Nanobody variants against a HybE family chaperone

The target was a [NiFe] hydrogenase assembly chaperone of the HybE family, from Pseudomonadota: MIKTNAPTTQNPQSEEPWAPNPAQRLERGFNRIWQTRMQGLPMLHPRVHVQAVGFHKWKYFWLGIIVTPWCMNVILAKGQPSKWKSIPEGRRLHYPFPAGIYDFISVKDRILGEYQMCSLMSPLEEVVSDHDMAVEIAKAALEELMKPEQEPELGEPIPAIQPEVDPETIEKAVETAINRPISRRSFLRPKATQEEQES

The starting nanobody, numbered sequentially rather than by an antibody scheme, was: DVQLVESGGGLVQPGGSLRLSCAASGFTSRNTFMGWFRQAPGKEREFIGTILVKSAKTWYAVSEKGRFTISRDNSKNTLYLQMNSLRPEDTAVYYCARFVFRRGKPAKLYWGQGTLVTVSS

Structure prediction before any mutation:
């Protein structure tokens, strides 16, 4: 019997079978959305394409990032089926990562299926030069999620519970994450007096 | 609390060179991207280029023709923009920006106040 580590847990018989890694399914679905719902829209980045980045098991989820010409989102998808709770589209969920509590929004889509997402960029920022850079940003973001709060805080504090986001904001985030841009691509805000700092 | 301060702008003759600096404070040493932008009078802000701080890997706007170089001093937490062969059309306010992975929120670009570069005979 081979003594090396398996690609899954060391004792897979002690846990239920996981749902399949969603990376390829999400890539196919987002490519279909790109070719249908998003075709011709002005916010599409000309040099970025669809790629699932870094999907791996985390707690009872598949965790990864989806990169598309219009968004970059952290995804939590069904891992252990018995632990997955189907939640109405648009609901906010709070997940404690090593880096802190992150707000996710539930998504249910005929093409993409069900998952929960946290937006990193929507639409893609002008700083994203090409696809290789988008992938590097995604990799860096996954790494940052897993770093404990042992470094000096950037503009802390993290409140125990974030206020609920109003329905219009939720709807815009879901539309951007899935298929429908809600505004032109931002070339970043004007300087200083408007949205330079996070409070 | 998070601050980016550009410096090194000024008046320079066509064909000249200038090095801009961006000092960052209140930032962690996490994986992060920093970049340079500029905005000429009456025009939209233009991306110049970005550096991944940890690896020093750089990316430049497709329109960039190699006259500008982005670098960073690891010991000083300072970003640089070396500009060579300057032309009057490079006249603009130059901005430093930092891409920050925020806890519990989408990532965000933070901006400096800008430094004016004037290229004129």
């Amino acid at each position: 019997m081979i003594k090396t580590n398996a690609p899954t847990t060391q004792n897979p018989q002690s846990e239920e079978p996981w749902a399949p890694n969603p990376a390829q399914r999400l890539e196919r679905g987002f490519n279909r959305i790109w070719q249908t719902r998003m075709q011709g829209l002005p916010m599409l980045h000309p040099r970025v394409h669809v790629q699932a980045v870094g999907f791996h098991k985390w707690k009872y989820f598949w965790l990864g990032i989806i990169v598309t010409p219009w968004c970059m989102n952290v995804i939590l998808a069904k891992g252990q089926p018995s632990k997955w709770k189907s939640i109405p589209e648009g609901r906010r969920l709070h997940y404690p990562f090593p880096a802190g509590i992150y707000d996710f929004i539930s998504v249910k889509d005929r093409i993409l299926g069900e998952y929960q997402m946290c937006s990193l960029m929507s639409p893609l920022e002008e700083v994203v030069s090409d696809h290789d850079m988008a992938v590097e940003i995604a990799k860096a973001a996954l790494e940052e999620l897993m770093k404990p709060e042992q470094e000096p805080e950037l503009g802390e504090p993290i409140p125990a519970i974030q206020p609920e986001v109003d329905p219009e904001t939720i709807e815009k985030a879901v539309e951007t994450a899935i298929n429908r841009p809600i505004s032109r691509r931002s070339f970043l805000r004007p300087k200083a007096t408007q949205e330079e700092q996070e409070s | 609390d998070v601050q980016l301060v550009e410096s090194g702008g000024g008046l320079v003759q066509p064909g000249g060179s200038l090095r801009l600096s961006c000092a960052a404070s209140g930032f962690t040493s996490r994986n992060t991207f920093m970049g340079w932008f500029r905005q000429a009078p009456g025009k939209e802000r233009e991306f110049i280029g970005t550096i991944l701080v940890k690896s020093a890997k750089t990316w430049y706007a497709v329109s960039e023709k190699g006259r500008f170089t982005i670098s960073r001093d690891n010991s000083k937490n300072t970003l640089y923009l070396q500009m060579n062969s300057l032309r009057p059309e490079d006249t603009a306010v130059y901005y430093c920006a930092r891409f920050v992975f925020r806890r519990g929120k989408p990532a965000k670009l933070y901006w400096g106040q800008g430094t004016l570069v004037t290229v004129s005979s």

All structures and binding outcomes here are computed predictions, with no experiments behind them.

The first mutant, K105E in CDR3, was set against the starting design, and its predicted binding was far inferior. The lysine had only grazed the target's Y102, while the glutamate lay against target V165 in a shifted pose. Binder residues N31, F33 and T50 all lost some packing, which may have outweighed gains at F47 and F101.

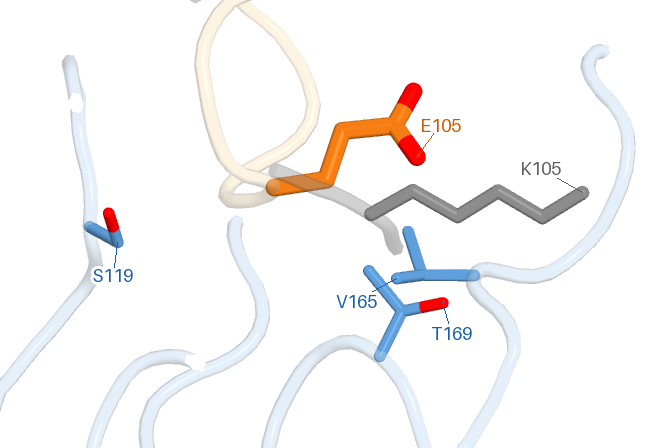
K105E with the old binder laid onto the new pose, showing the old side chain in gray, the new in orange, and target S119, V165 and T169 in blue. Only one of the repeated predictions is pictured each time, with dashes for its possible hydrogen bonds; a bond that most other predictions lack is treated as absent in the text.

Carrying F101L in CDR3, the binder formed a weaker predicted interaction than the working design, still the starting sequence. The phenylalanine had covered I137, A140, A141 and E144 on a target helix. Leucine kept E144 but otherwise moved to Y102 and L145, suggesting that the broad ring suited this largely nonpolar patch better.

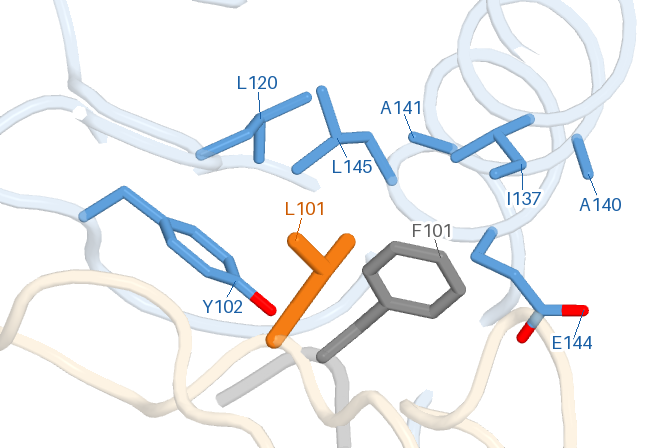
F101L among target residues including Y102, I137, A140, A141, E144 and L145.

The G104V form was predicted to grip the target less tightly. This CDR3 glycine had skimmed target I101, Y102 and D103, and valine made no firmer contact. The pose moved, breaking the salt bridge from binder R30 to target E144. Glycine permits backbone shapes that valine resists, and the loop may have needed one.

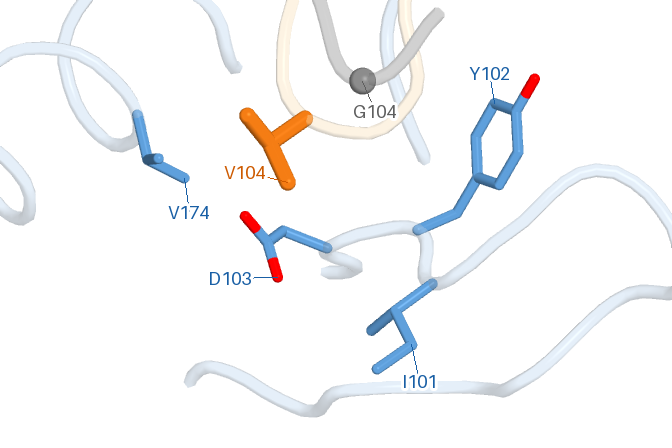
G104V with target I101, Y102, D103 and V174.

Compared with the working design, the CDR1 mutant N31I was inferior in modelled binding. The asparagine had rested on target A140 and E144 and hydrogen bonded to E143. Isoleucine, whose side chain cannot hydrogen bond, met target L145 instead, apparently a poor exchange.

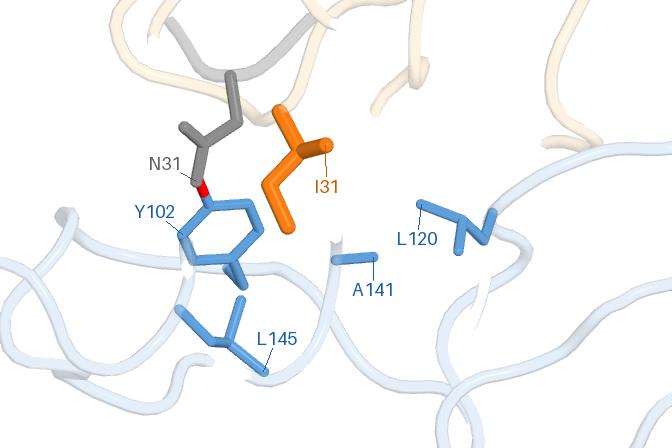
N31I with target Y102, L120, A141 and L145, the old binder laid onto the new pose.

With T28I in CDR1, the predicted interaction was stronger, and this mutant became the working design. The threonine had only brushed target E151, and isoleucine found no lasting partner. The shifted pose separated binder K54 from the similarly charged target K147, but also cost the salt bridge from binder R30 to target E144. The contacts do not clearly explain the gain.

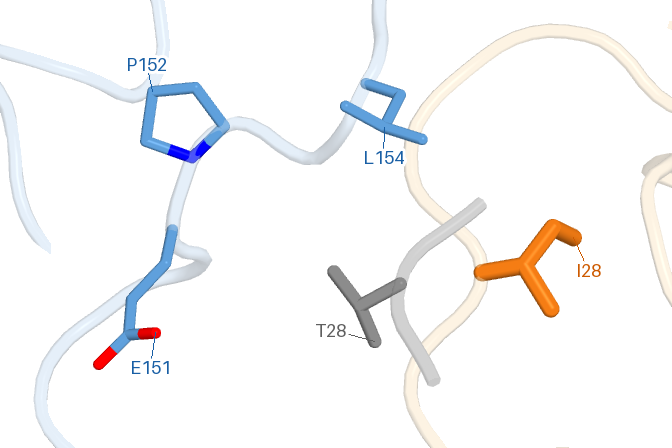
T28I with target E151, P152 and L154.

Adding S29Y gave a form expected to hold the target far less tightly. This CDR1 serine had sat at the edge of target E144, whereas tyrosine reached target P152, and binder F27 came away from target Q150. The larger side chain may have displaced the loop.

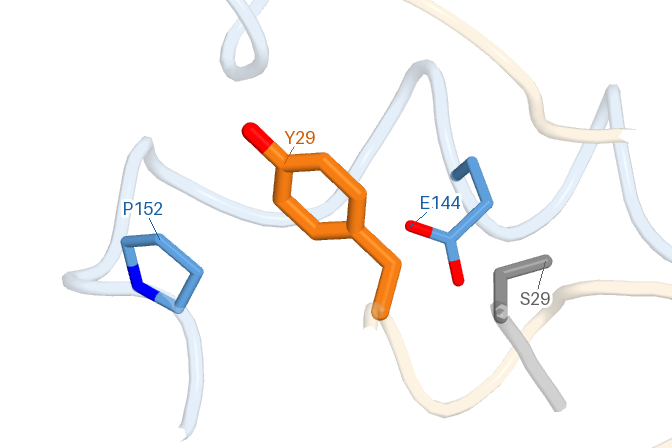
S29Y with target E144 and P152.

The CDR2 mutant T50I was weighed against the working design, and its computed binding was far poorer. Threonine had nestled against target V127 and M133. Those nonpolar neighbors might seem to invite isoleucine, but the mutant could not be placed reliably on the target, so crowding is only a possible explanation.

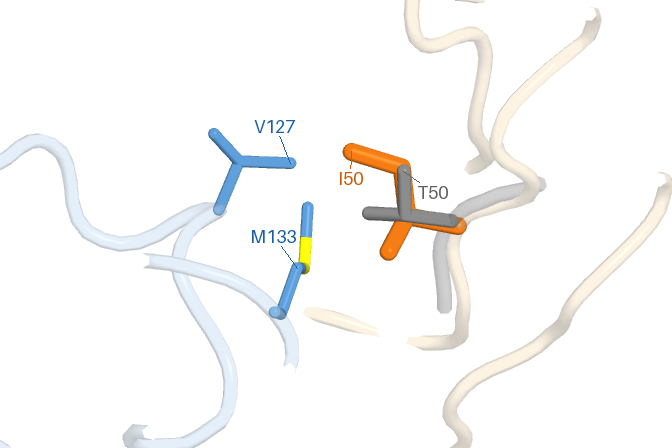
T50I laid onto the earlier design's pose, with target V127 and M133.

Carrying N31D in CDR1, the binder had a much weaker predicted interaction. In the working design, the asparagine hydrogen bonded to target E143 and E144. The mutant gave no trustworthy pose, plausibly because aspartate replaces a hydrogen bond donor with a negative charge beside those glutamates.

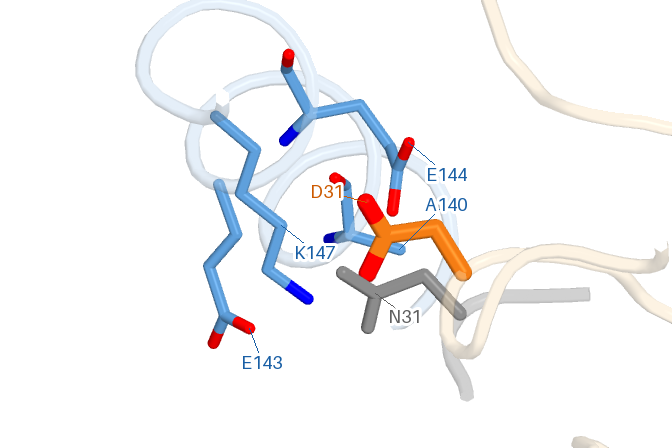
N31D laid onto the earlier design's pose, with target A140, E143, E144 and K147.

The F33R form had a far looser modelled grip. This CDR1 ring had lain across target E136, I137 and A140, and no dependable arrangement emerged for arginine. Although arginine could in principle pair with E136, its charged tip was probably a poor substitute for a flat, nonpolar face.

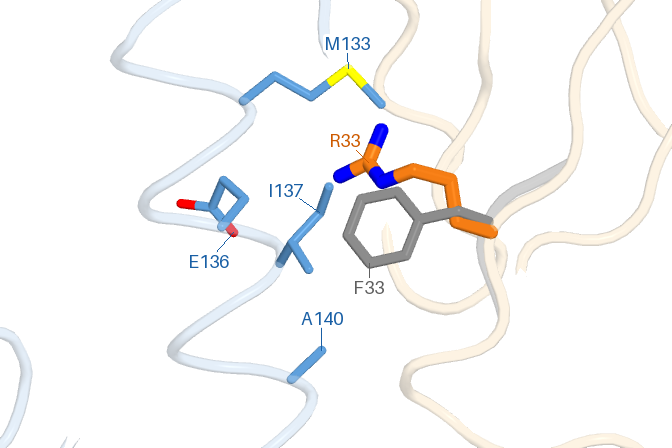
F33R laid onto the earlier design's pose, with target M133, E136, I137 and A140.

Set against the working design, F27S in CDR1 was superior in predicted binding, and the swap was kept alongside T28I. Phenylalanine had leaned on target Q150, while serine had no stable contact. In the adjusted pose, framework R45 gained a salt bridge with target E126, so the benefit may have been indirect.

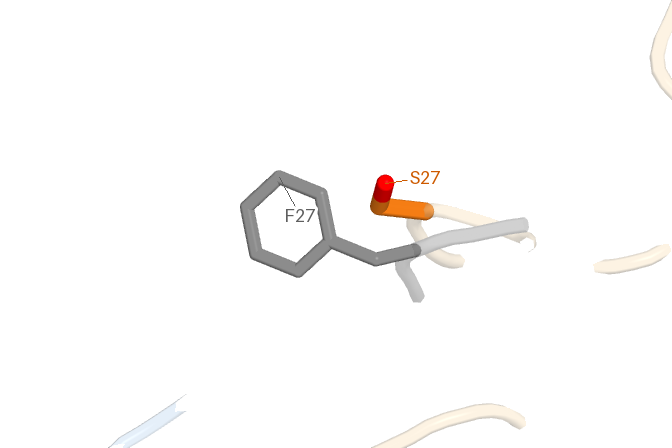
F27S with the old binder laid onto the new pose and no target residue close enough to draw.

With K108L in CDR3, the computed interaction was weaker than the working design's. The lysine had made glancing contact with target E125, and leucine came only marginally near target L188. Removing a positive charge near an acidic loop may have mattered, though such faint contacts explain little.

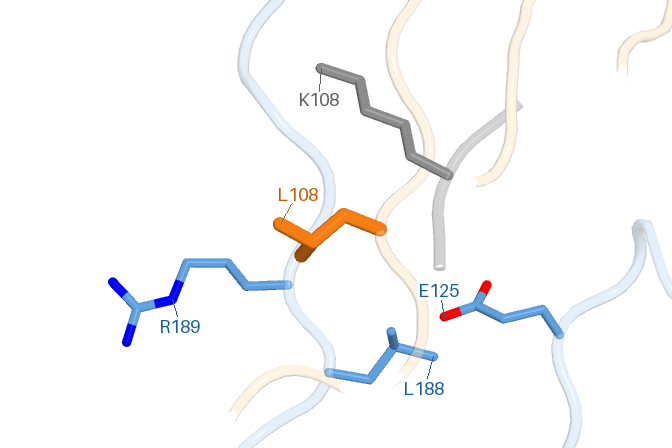
K108L with target E125, L188 and R189.

The F33L form was predicted to grip far less tightly. Phenylalanine at this CDR1 position had spanned target M133, E136, I137 and A140, but leucine reached only M133 and I137. Being nonpolar was apparently not enough without the breadth of the ring.

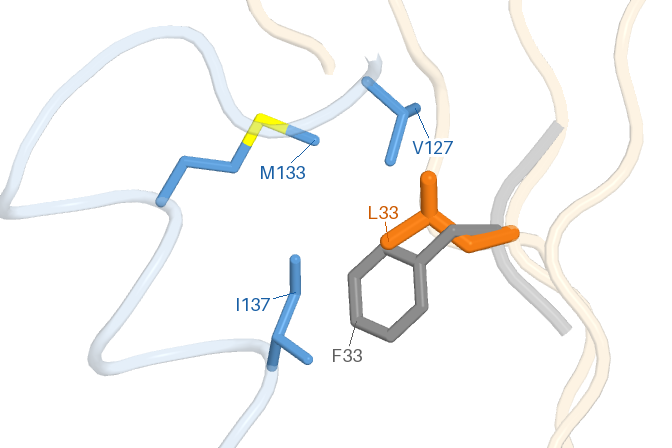
F33L with target V127, M133 and I137, the old binder laid onto the new pose.

N31D was tried again, now against the working design containing F27S, and its predicted binding was far inferior. The aspartate kept none of the asparagine's packing or its hydrogen bonds to target E143 and E144, consistent with charge repulsion. The altered pose also brought binder K54 unfavorably near target K147.

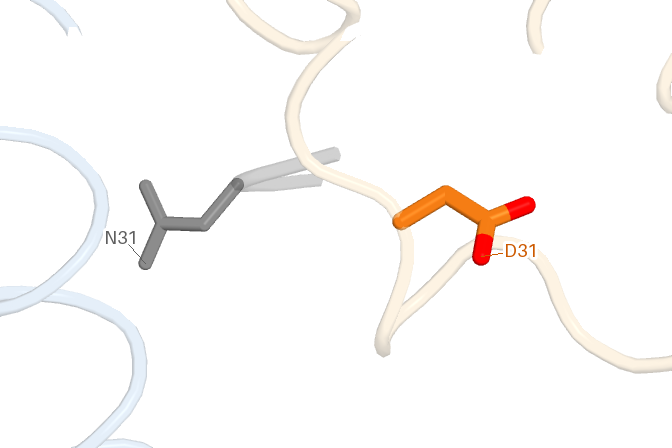
N31D with the old binder laid onto the new pose and no target residue near enough to show.

Carrying F33Y in CDR1, the binder formed a far weaker modelled interaction. Tyrosine adds only a hydroxyl to the ring that had covered the target helix from M133 to A140, yet the mutant had no convincing placement. The site may lack either room or a hydrogen bonding partner for that group.

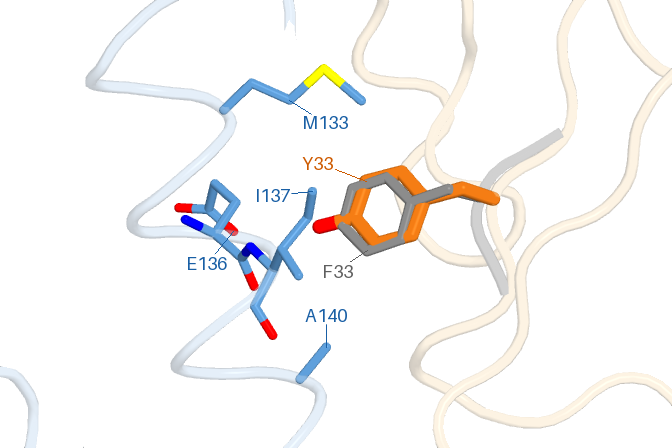
F33Y laid onto the earlier design's pose, with target M133, E136, I137 and A140.

The S29I form was expected to hold on less tightly. By this stage the CDR1 serine hydrogen bonded to target E144, whereas isoleucine made no persistent contact. Together with the tyrosine result, this suggested a preference for a small polar side chain.

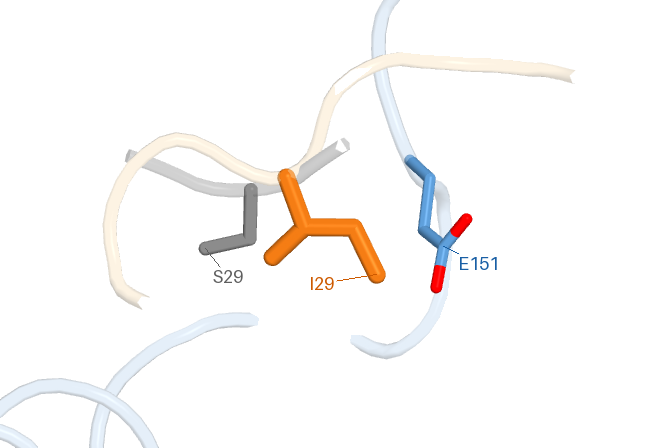
S29I with target E151, the old binder laid onto the new pose.

Next to the working design, the CDR3 mutant L109K was far worse in computed binding. Leucine had sat against target V127, and the lysine version could not be positioned with confidence. Even with target E125 and E126 nearby, this spot seemed to need nonpolar contact more than positive charge.

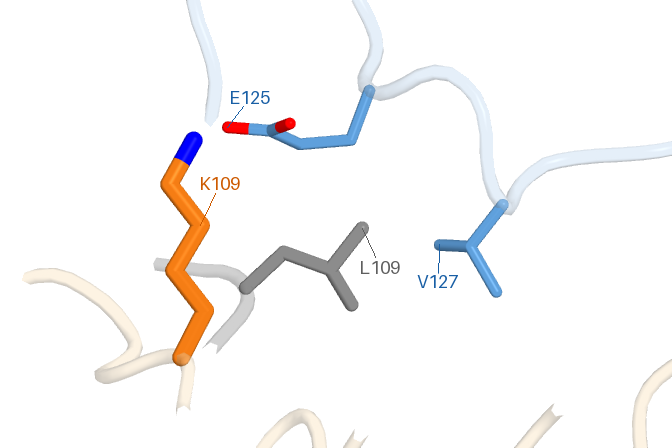
L109K laid onto the earlier design's pose, with target E125 and V127.

With F99L in CDR3, the predicted interaction was stronger than the working design's, and the swap was kept. Leucine retained the phenylalanine's contacts with target M121, V127 and I137 while giving up E125, and framework W111 came to rest on target E126. The smaller side chain may have let the surfaces settle together more comfortably.

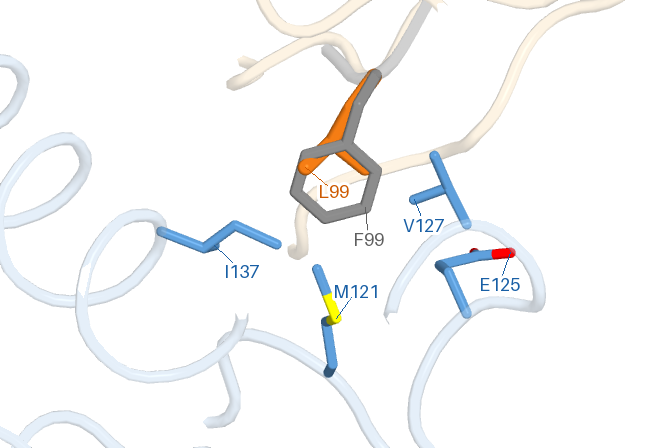
F99L with target M121, E125, V127 and I137, the old binder laid onto the new pose.

The best design overall combined F27S, T28I and F99L. It ranked far above the start in predicted binding, and its interface was modelled with confidence.

Its sequence was: DVQLVESGGGLVQPGGSLRLSCAASGSISRNTFMGWFRQAPGKEREFIGTILVKSAKTWYAVSEKGRFTISRDNSKNTLYLQMNSLRPEDTAVYYCARLVFRRGKPAKLYWGQGTLVTVSS

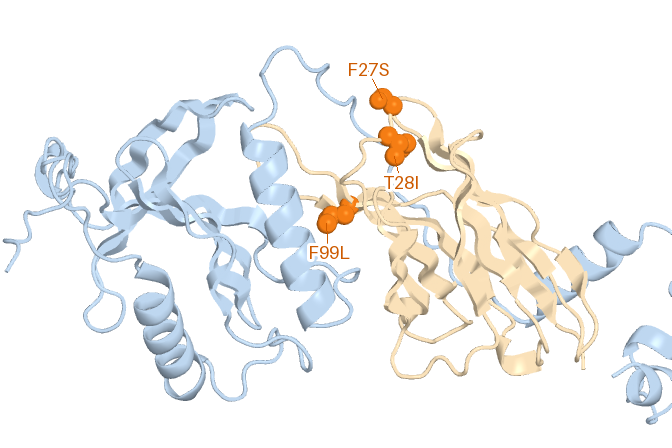
The whole final complex, with the target pale blue, the binder pale orange, and the side chains changed by F27S, T28I and F99L as orange spheres.

The predictions favor a binder that covers the target's helical face from M133 to E144 with closely fitted side chains. That meant phenylalanine at binder position 33, where leucine, tyrosine and arginine all fared far worse, and at 101, where it beat leucine. Around target V127, they favor leucine at binder positions 99 and 109 and threonine at 50. Binder F37, F47 and W59 added packing, and A107 made a backbone hydrogen bond to target L120, though none of these was varied.

At the acidic edges, the predictions favor hydrogen bond donors, above all binder N31 facing target E143 and E144. In the final model, binder R45, K54 and K57 also paired with target E126, E143 and D132, respectively. Elsewhere on the binder, S27, I28, S29 and G104 were preferred to the alternatives tried, despite little direct contact. The swaps to avoid are those that put negative charge at binder position 31 or 105, remove the lysine at 108, put positive charge at the nonpolar positions 33 and 109, or add bulk at 29, 50 or 104.